# Nanobody substitutions against a WhiB family transcriptional regulator

Target, a WhiB family transcriptional regulator: MSGNRTGIPQPPMFIAADHRIPFPHTNQPLRCRTEPNLFALEDIHNTGKDPRAREKALVKAKHACSGCPIVNGCLKWALANPDLTRTGVWAATTARDRKQLRKQLVTRLGDDWIGVVAEQDRRHRERQQAARVLPPTIREQALARLERESIPTRPAPYDRWKEPITPQQAASNRHVLQLVASGKAA

Starting nanobody, numbered sequentially along the chain: EVQLVESGGGLVQPGGSLTLSCAASGSDSFLLQSAWYRQAPGKKRELVAGIDFGDGKYYMDSVKGRFTISRDNAKNSVYLQMNSLRAEDTAVYYCAADFIGSGPDGRPTTYWGQGTLVTVSS

Folding the sequences together gives this model.
Amino acid sequence: MSGNRTGIPQPPMFIAADHRIPFPHTNQPLRCRTEPNLFALEDIHNTGKDPRAREKALVKAKHACSGCPIVNGCLKWALANPDLTRTGVWAATTARDRKQLRKQLVTRLGDDWIGVVAEQDRRHRERQQAARVLPPTIREQALARLERESIPTRPAPYDRWKEPITPQQAASNRHVLQLVASGKAA
Amino acid sequence: EVQLVESGGGLVQPGGSLTLSCAASGSDSFLLQSAWYRQAPGKKRELVAGIDFGDGKYYMDSVKGRFTISRDNAKNSVYLQMNSLRAEDTAVYYCAADFIGSGPDGRPTTYWGQGTLVTVSS
Repeated sequence: MSGNRTGIPQPPMFIAADHRIPFPHTNQPLRCRTEPNLFALEDIHNTGKDPRAREKALVKAKHACSGCPIVNGCLKWALANPDLTRTGVWAATTARDRKQLRKQLVTRLGDDWIGVVAEQDRRHRERQQAARVLPPTIREQALARLERESIPTRPAPYDRWKEPITPQQAASNRHVLQLVASGKAA
Repeated sequence: EVQLVESGGGLVQPGGSLTLSCAASGSDSFLLQSAWYRQAPGKKRELVAGIDFGDGKYYMDSVKGRFTISRDNAKNSVYLQMNSLRAEDTAVYYCAADFIGSGPDGRPTTYWGQGTLVTVSS
């Protein structure tokens, strides 16, 4: 190994992506693939850049994620891979946005929130496959919806997801989850 | 299939400069991260410099201030500007890069170039 690694931490290169959260697939063209520099401008340290032009470009990049067919999967992947997404606009979020979203995920799902999300994704796929054979019950649909709502699937810099769940909404969701978790549904 | 092609190597005198280029072809995906490695005869391959999607840059200690990594995402290309070259910089230099969506199931996949020789000698 290189001797320049002695005693001084270096950022790793080619950090492996978390295998439990795949990057979403699409055949559709994406603005970030055709205009990648636009999505990198948030954290470019080029001196002399006009701050207004940088802010305009940031807003444009966030707006371009509006309607992106893989925006939710892109966000999930970016949240699961902080060392690969330290900078740049991902799913209409900045690095600061993603730091806050990760705090919310830890609070809601615990330190291994990636494992919880991956398990929820597996169960979701299984429900979709089962639904092709037999329609899901109303109770199964309610559970699937509440599991999806436990994960910030679409932060909204462009639609400004800033309104917290009201105490009444939170209580309602908790009550439904308790009914479903009790095992009384058939 | 992604192919990485290095160029710009050659023979240069101590104190001289070279610019290495690494161009990707065959990719519909965007560059996630890339790095330059080098391997001198009889030594293990070592990381020289790296650059991530957000233009964060990393250098081994012995090249800081002398080498500059950069990229052009529109061309899927990465560059290594090498200044104040020393005899110990003599090595085969390899480009490595990850591209999102290029691997099985959409995972980033690391690709390596064939290498370009840099010789620093009087």

All structures and binding effects described here were predicted by computation, and none was measured.

## A to P at position 97

This CDR3 substitution was predicted to destabilize the complex. The alanine had only grazed target F14, and the mutant could not be placed reliably on the target. Proline restricts the backbone and lacks an amide hydrogen, so it may have distorted the base of the loop. The parent sequence kept A97.

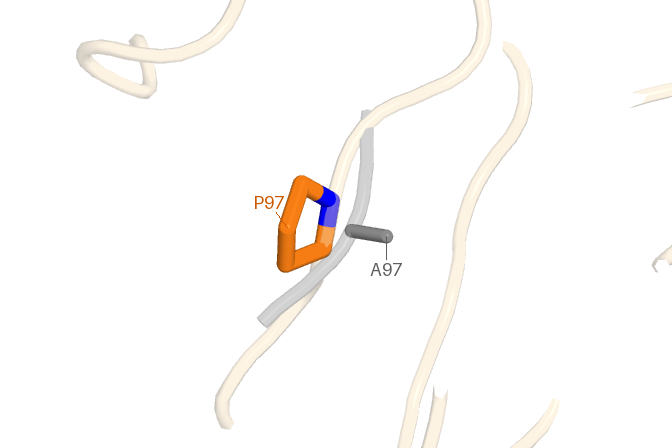
A to P at position 97, with the old binder overlaid on the new pose, the old side chain gray and the new one orange; target residues, blue in other close-ups, are too distant to appear. Here and below, any dashes link polar atoms that lie close in one sampled model; only those that persist from model to model count as bonds in the text.

## L to W at position 32

Tryptophan at this CDR1 position was predicted to destabilize the complex and was not kept. L32 had rested against target W77 and L84, whereas the mutant gave no dependable binding geometry. The indole ring was probably too bulky for the space that leucine filled.

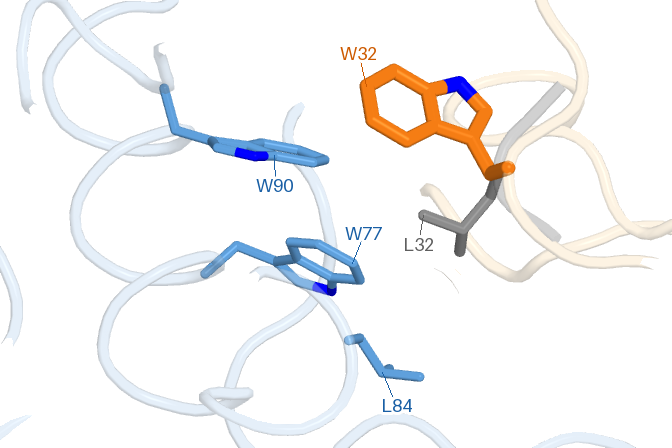
L to W at position 32, beside target W77, L84 and W90.

## A to F at position 96

Predicted stability was about the same with phenylalanine at the start of CDR3. A96 had touched target F14, but F96 found no consistent partner. The binder shifted, and its A35 and D98 also lost contact with F14. The contacts did not explain why these losses cost so little. A96 stayed.

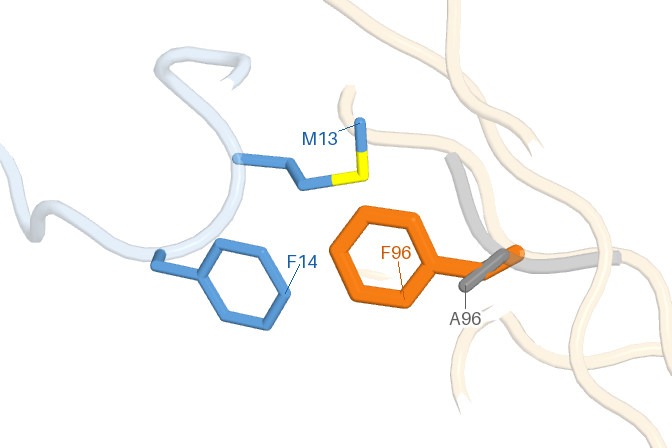
A to F at position 96, with target M13 and F14.

## D to F at position 105

This CDR3 mutant was predicted to be about as stable in complex as the parent sequence, which was retained. Aspartate had brushed target P22 and F23, and phenylalanine only brushed P22. Binder R107 also lost its hydrogen bond to the backbone of target H19. Position 105 seemed too peripheral to bury an aromatic ring.

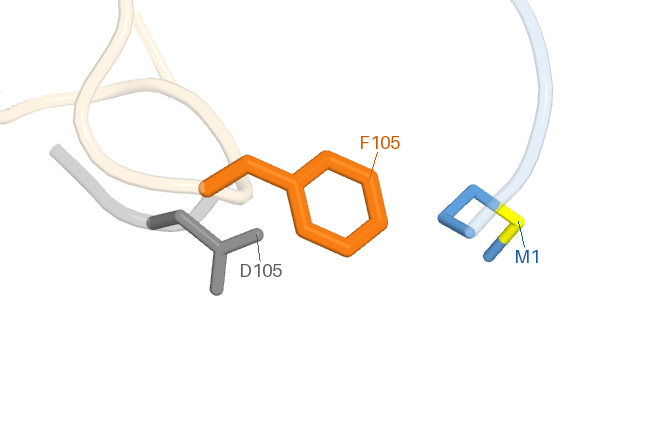
D to F at position 105, with the old binder overlaid on the new pose and target M1 shown.

## L to Y at position 32

Tyrosine was predicted to destabilize the complex. The packing of leucine against target W77 and L84 gave way to an uncertain pose. Together with the tryptophan result, this suggested a site better suited to a medium aliphatic side chain than to a large ring. L32 remained.

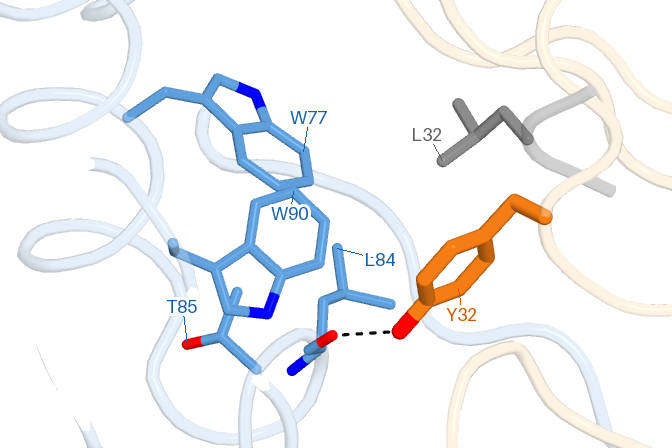
L to Y at position 32, among target W77, L84, T85 and W90.

## G to R at position 50

Arginine at this CDR2 position was predicted to stabilize the complex. Glycine had scarcely reached target M13, while arginine formed a hydrogen bond to the M13 backbone and lay against target F14. Its long side chain apparently bridged a gap to this loop, offering both a packing surface and a hydrogen-bond donor. R50 entered the parent sequence.

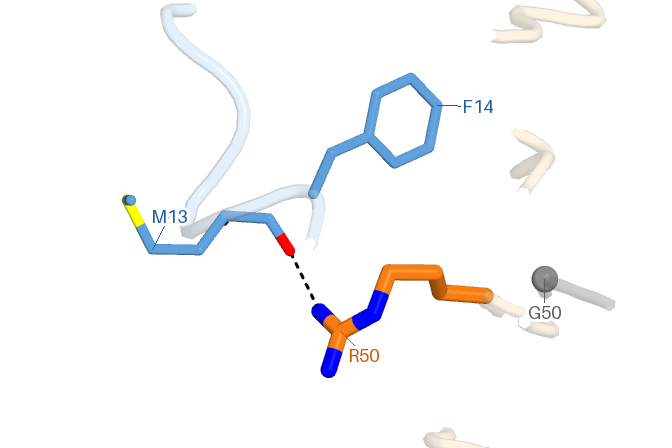
G to R at position 50, next to target M13 and F14.

## A to E at position 96

The substitution was predicted to destabilize the complex severely and was discarded. Alanine had packed against target F14, and no trustworthy pose emerged with glutamate. Since the larger phenylalanine had been tolerated, the likely cause was the cost of burying a negative charge beside a nonpolar ring.

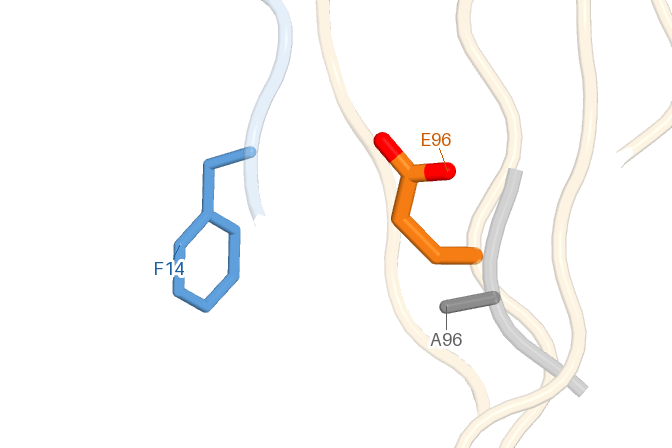
A to E at position 96, near target F14.

## D to L at position 98

Leucine here in CDR3 made little difference to predicted stability. The side chain's contact moved from target F14 to L84 as the binder repositioned. Binder Y37 gained a hydrogen bond to the backbone of target P12, and binder R50 packed against target I15 but approached the similarly charged target R86. Binder Q33 and R107 lost their hydrogen bonds to the target backbone at I15 and H19, respectively, and R107 stopped packing against H19. Gains and losses plausibly cancelled, and D98 was retained.

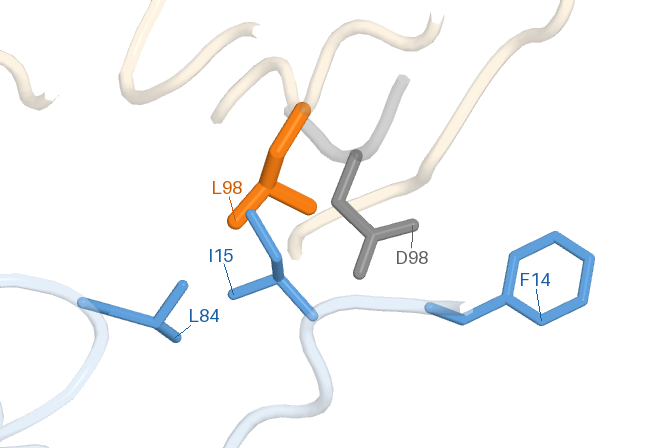
D to L at position 98, with target F14, I15 and L84.

## D to I at position 52

This CDR2 substitution was predicted to stabilize the complex. Aspartate had made only glancing contact with target I15 and D83, whereas isoleucine settled against target I15 and L84. The gain probably came from covering these nonpolar side chains, perhaps helped by removing a negative charge near D83. I52 was carried forward with R50.

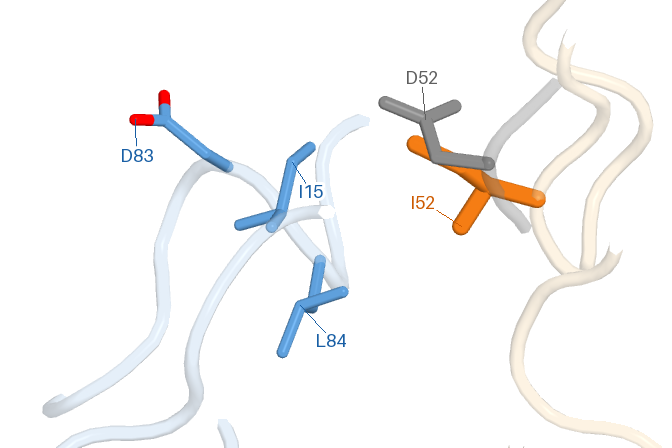
D to I at position 52, beside target I15, D83 and L84.

## G to A at position 56

No appreciable change in stability was predicted for this CDR2 mutant. A faint contact with target R86 was replaced by a faint one with T87, and binder L32 gained packing against target W90. The added methyl group seemed to have little to rest on, and G56 stayed.

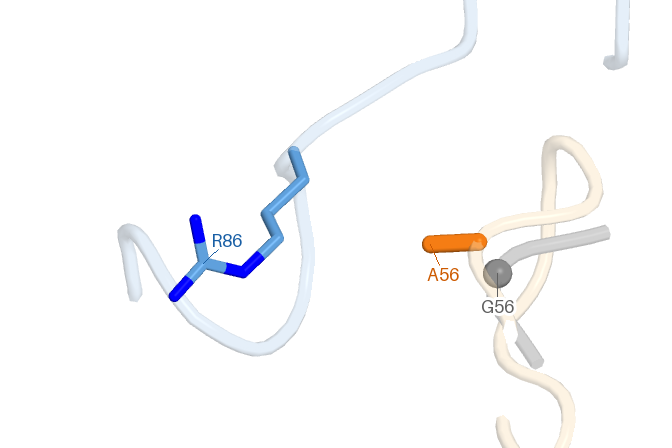
G to A at position 56, near target R86.

## I to L at position 52

Leucine was predicted neither to stabilize nor to destabilize the complex appreciably. It kept the contact with target I15 but lost L84. Elsewhere, binder L32 reached target W90, and binder L47 and Y58 reached target P12. Nonpolar character appeared to matter more here than exact branching. The parent sequence kept I52.

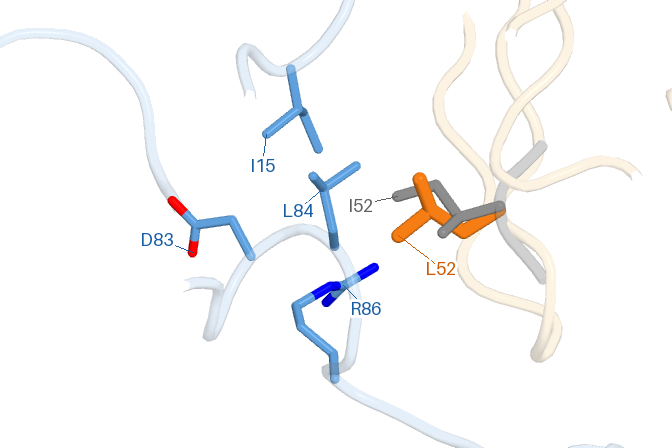
I to L at position 52, among target I15, D83, L84 and R86.

## G to R at position 54

Replacing this CDR2 glycine was predicted to destabilize the complex. Its backbone had formed a hydrogen bond with target T87. Arginine instead lay against target F39 and A40, while binder F53 lost its contact with F39. The long side chain may have competed with its neighbour and disturbed the turn, so G54 was kept.

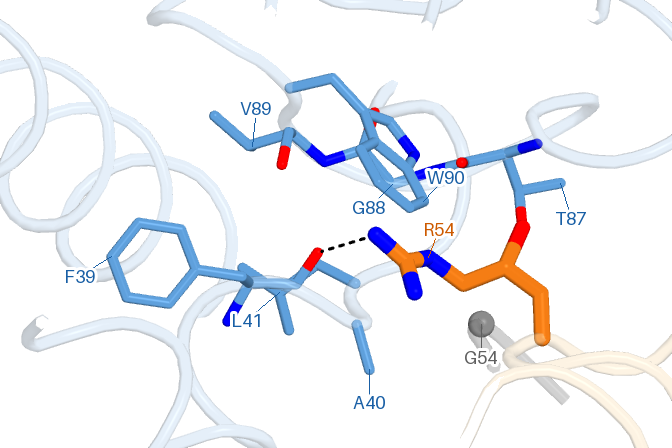
G to R at position 54, with target residues including F39, A40, T87 and W90.

## Y to I at position 58

Predicted stability held roughly level after this CDR2 substitution. Tyrosine had leaned on target M13, and isoleucine made no lasting target contact, which suggested that the ring contributed little. The parent sequence was unchanged.

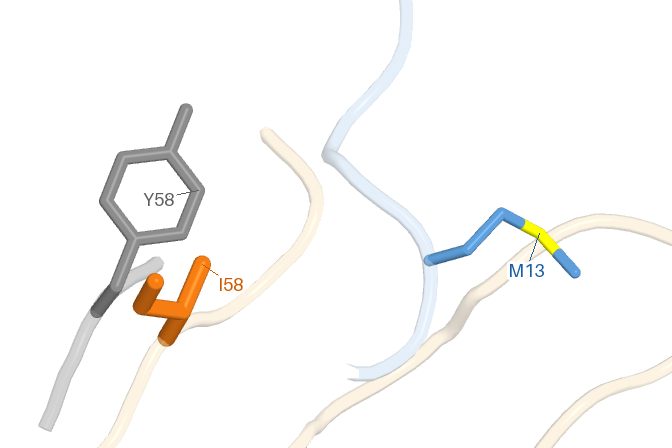
Y to I at position 58, near target M13.

## A to V at position 35

Valine at this CDR1 position was predicted to stabilize the complex greatly. In the parent sequence alanine had packed against target F14 alone, while valine engaged both M13 and F14. Its two extra methyl groups probably filled a nonpolar gap beside the target loop. V35 joined R50 and I52 in the parent sequence.

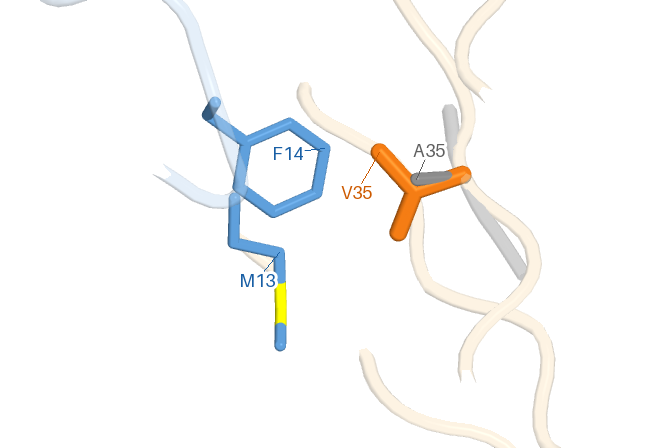
A to V at position 35, against target M13 and F14.

## F to V at position 53

This CDR2 substitution was predicted to destabilize the complex by a wide margin. Phenylalanine had spanned target F39, A40 and W90, but valine reached only W90. Binder D55 also lost contact with target E42, and any relief of their charge repulsion apparently failed to offset the lost packing. F53 was retained.

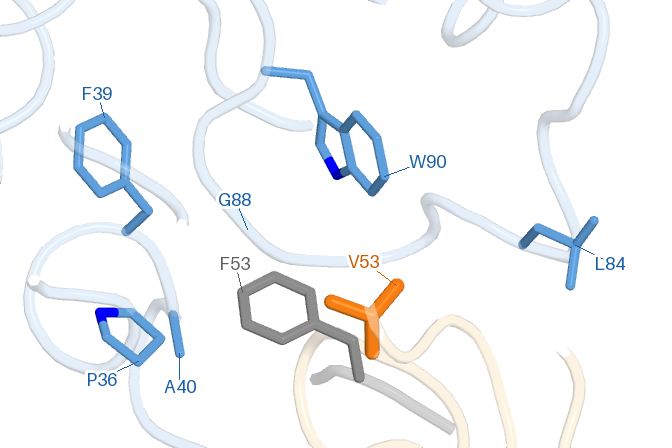
F to V at position 53, with target residues including F39, A40 and W90.

## The final sequence and the target's preferences

The highest-ranked design combined A to V at position 35, G to R at position 50 and D to I at position 52. Together these were predicted to stabilize the complex greatly relative to the starting nanobody.

Final sequence: EVQLVESGGGLVQPGGSLTLSCAASGSDSFLLQSVWYRQAPGKKRELVARIIFGDGKYYMDSVKGRFTISRDNAKNSVYLQMNSLRAEDTAVYYCAADFIGSGPDGRPTTYWGQGTLVTVSS

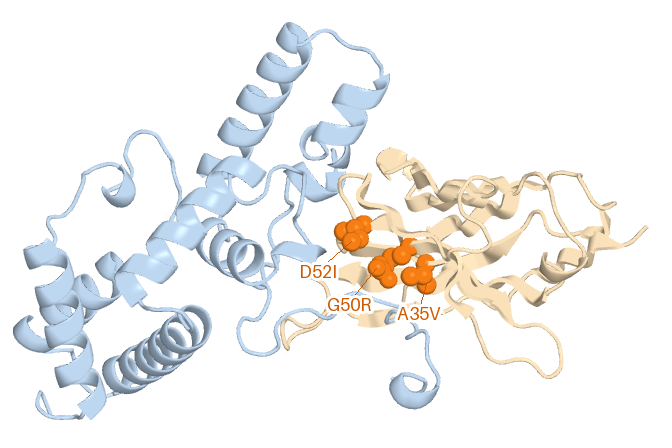
The whole final complex, with the target pale blue, the binder pale orange and side chains that differ from the start as orange spheres.

The predictions favored close, mostly nonpolar packing around the target loop at M13, F14 and I15. On the binder, this meant a compact valine at 35, an arginine at 50 able to reach the loop's backbone, and isoleucine or leucine at 52. Binder Q33, A96, D98 and T110 surrounded target F14, while framework residues Y37, R45 and L47 covered target M13.

On the target surface formed by F39, A40, W77, L84 and W90, the predictions favored leucine at binder position 32 and a broad aromatic ring at 53, with glycine beside it at 54. Binder F30 and I100 also packed there but were never varied. The substitutions tried at 56, 58, 98 and 105 made little difference.

The binder changes that the predictions argued against were large aromatics at 32, a small side chain at 53, arginine at 54, a negative charge at 96 and proline at 97, with the heaviest penalties at 53 and 96.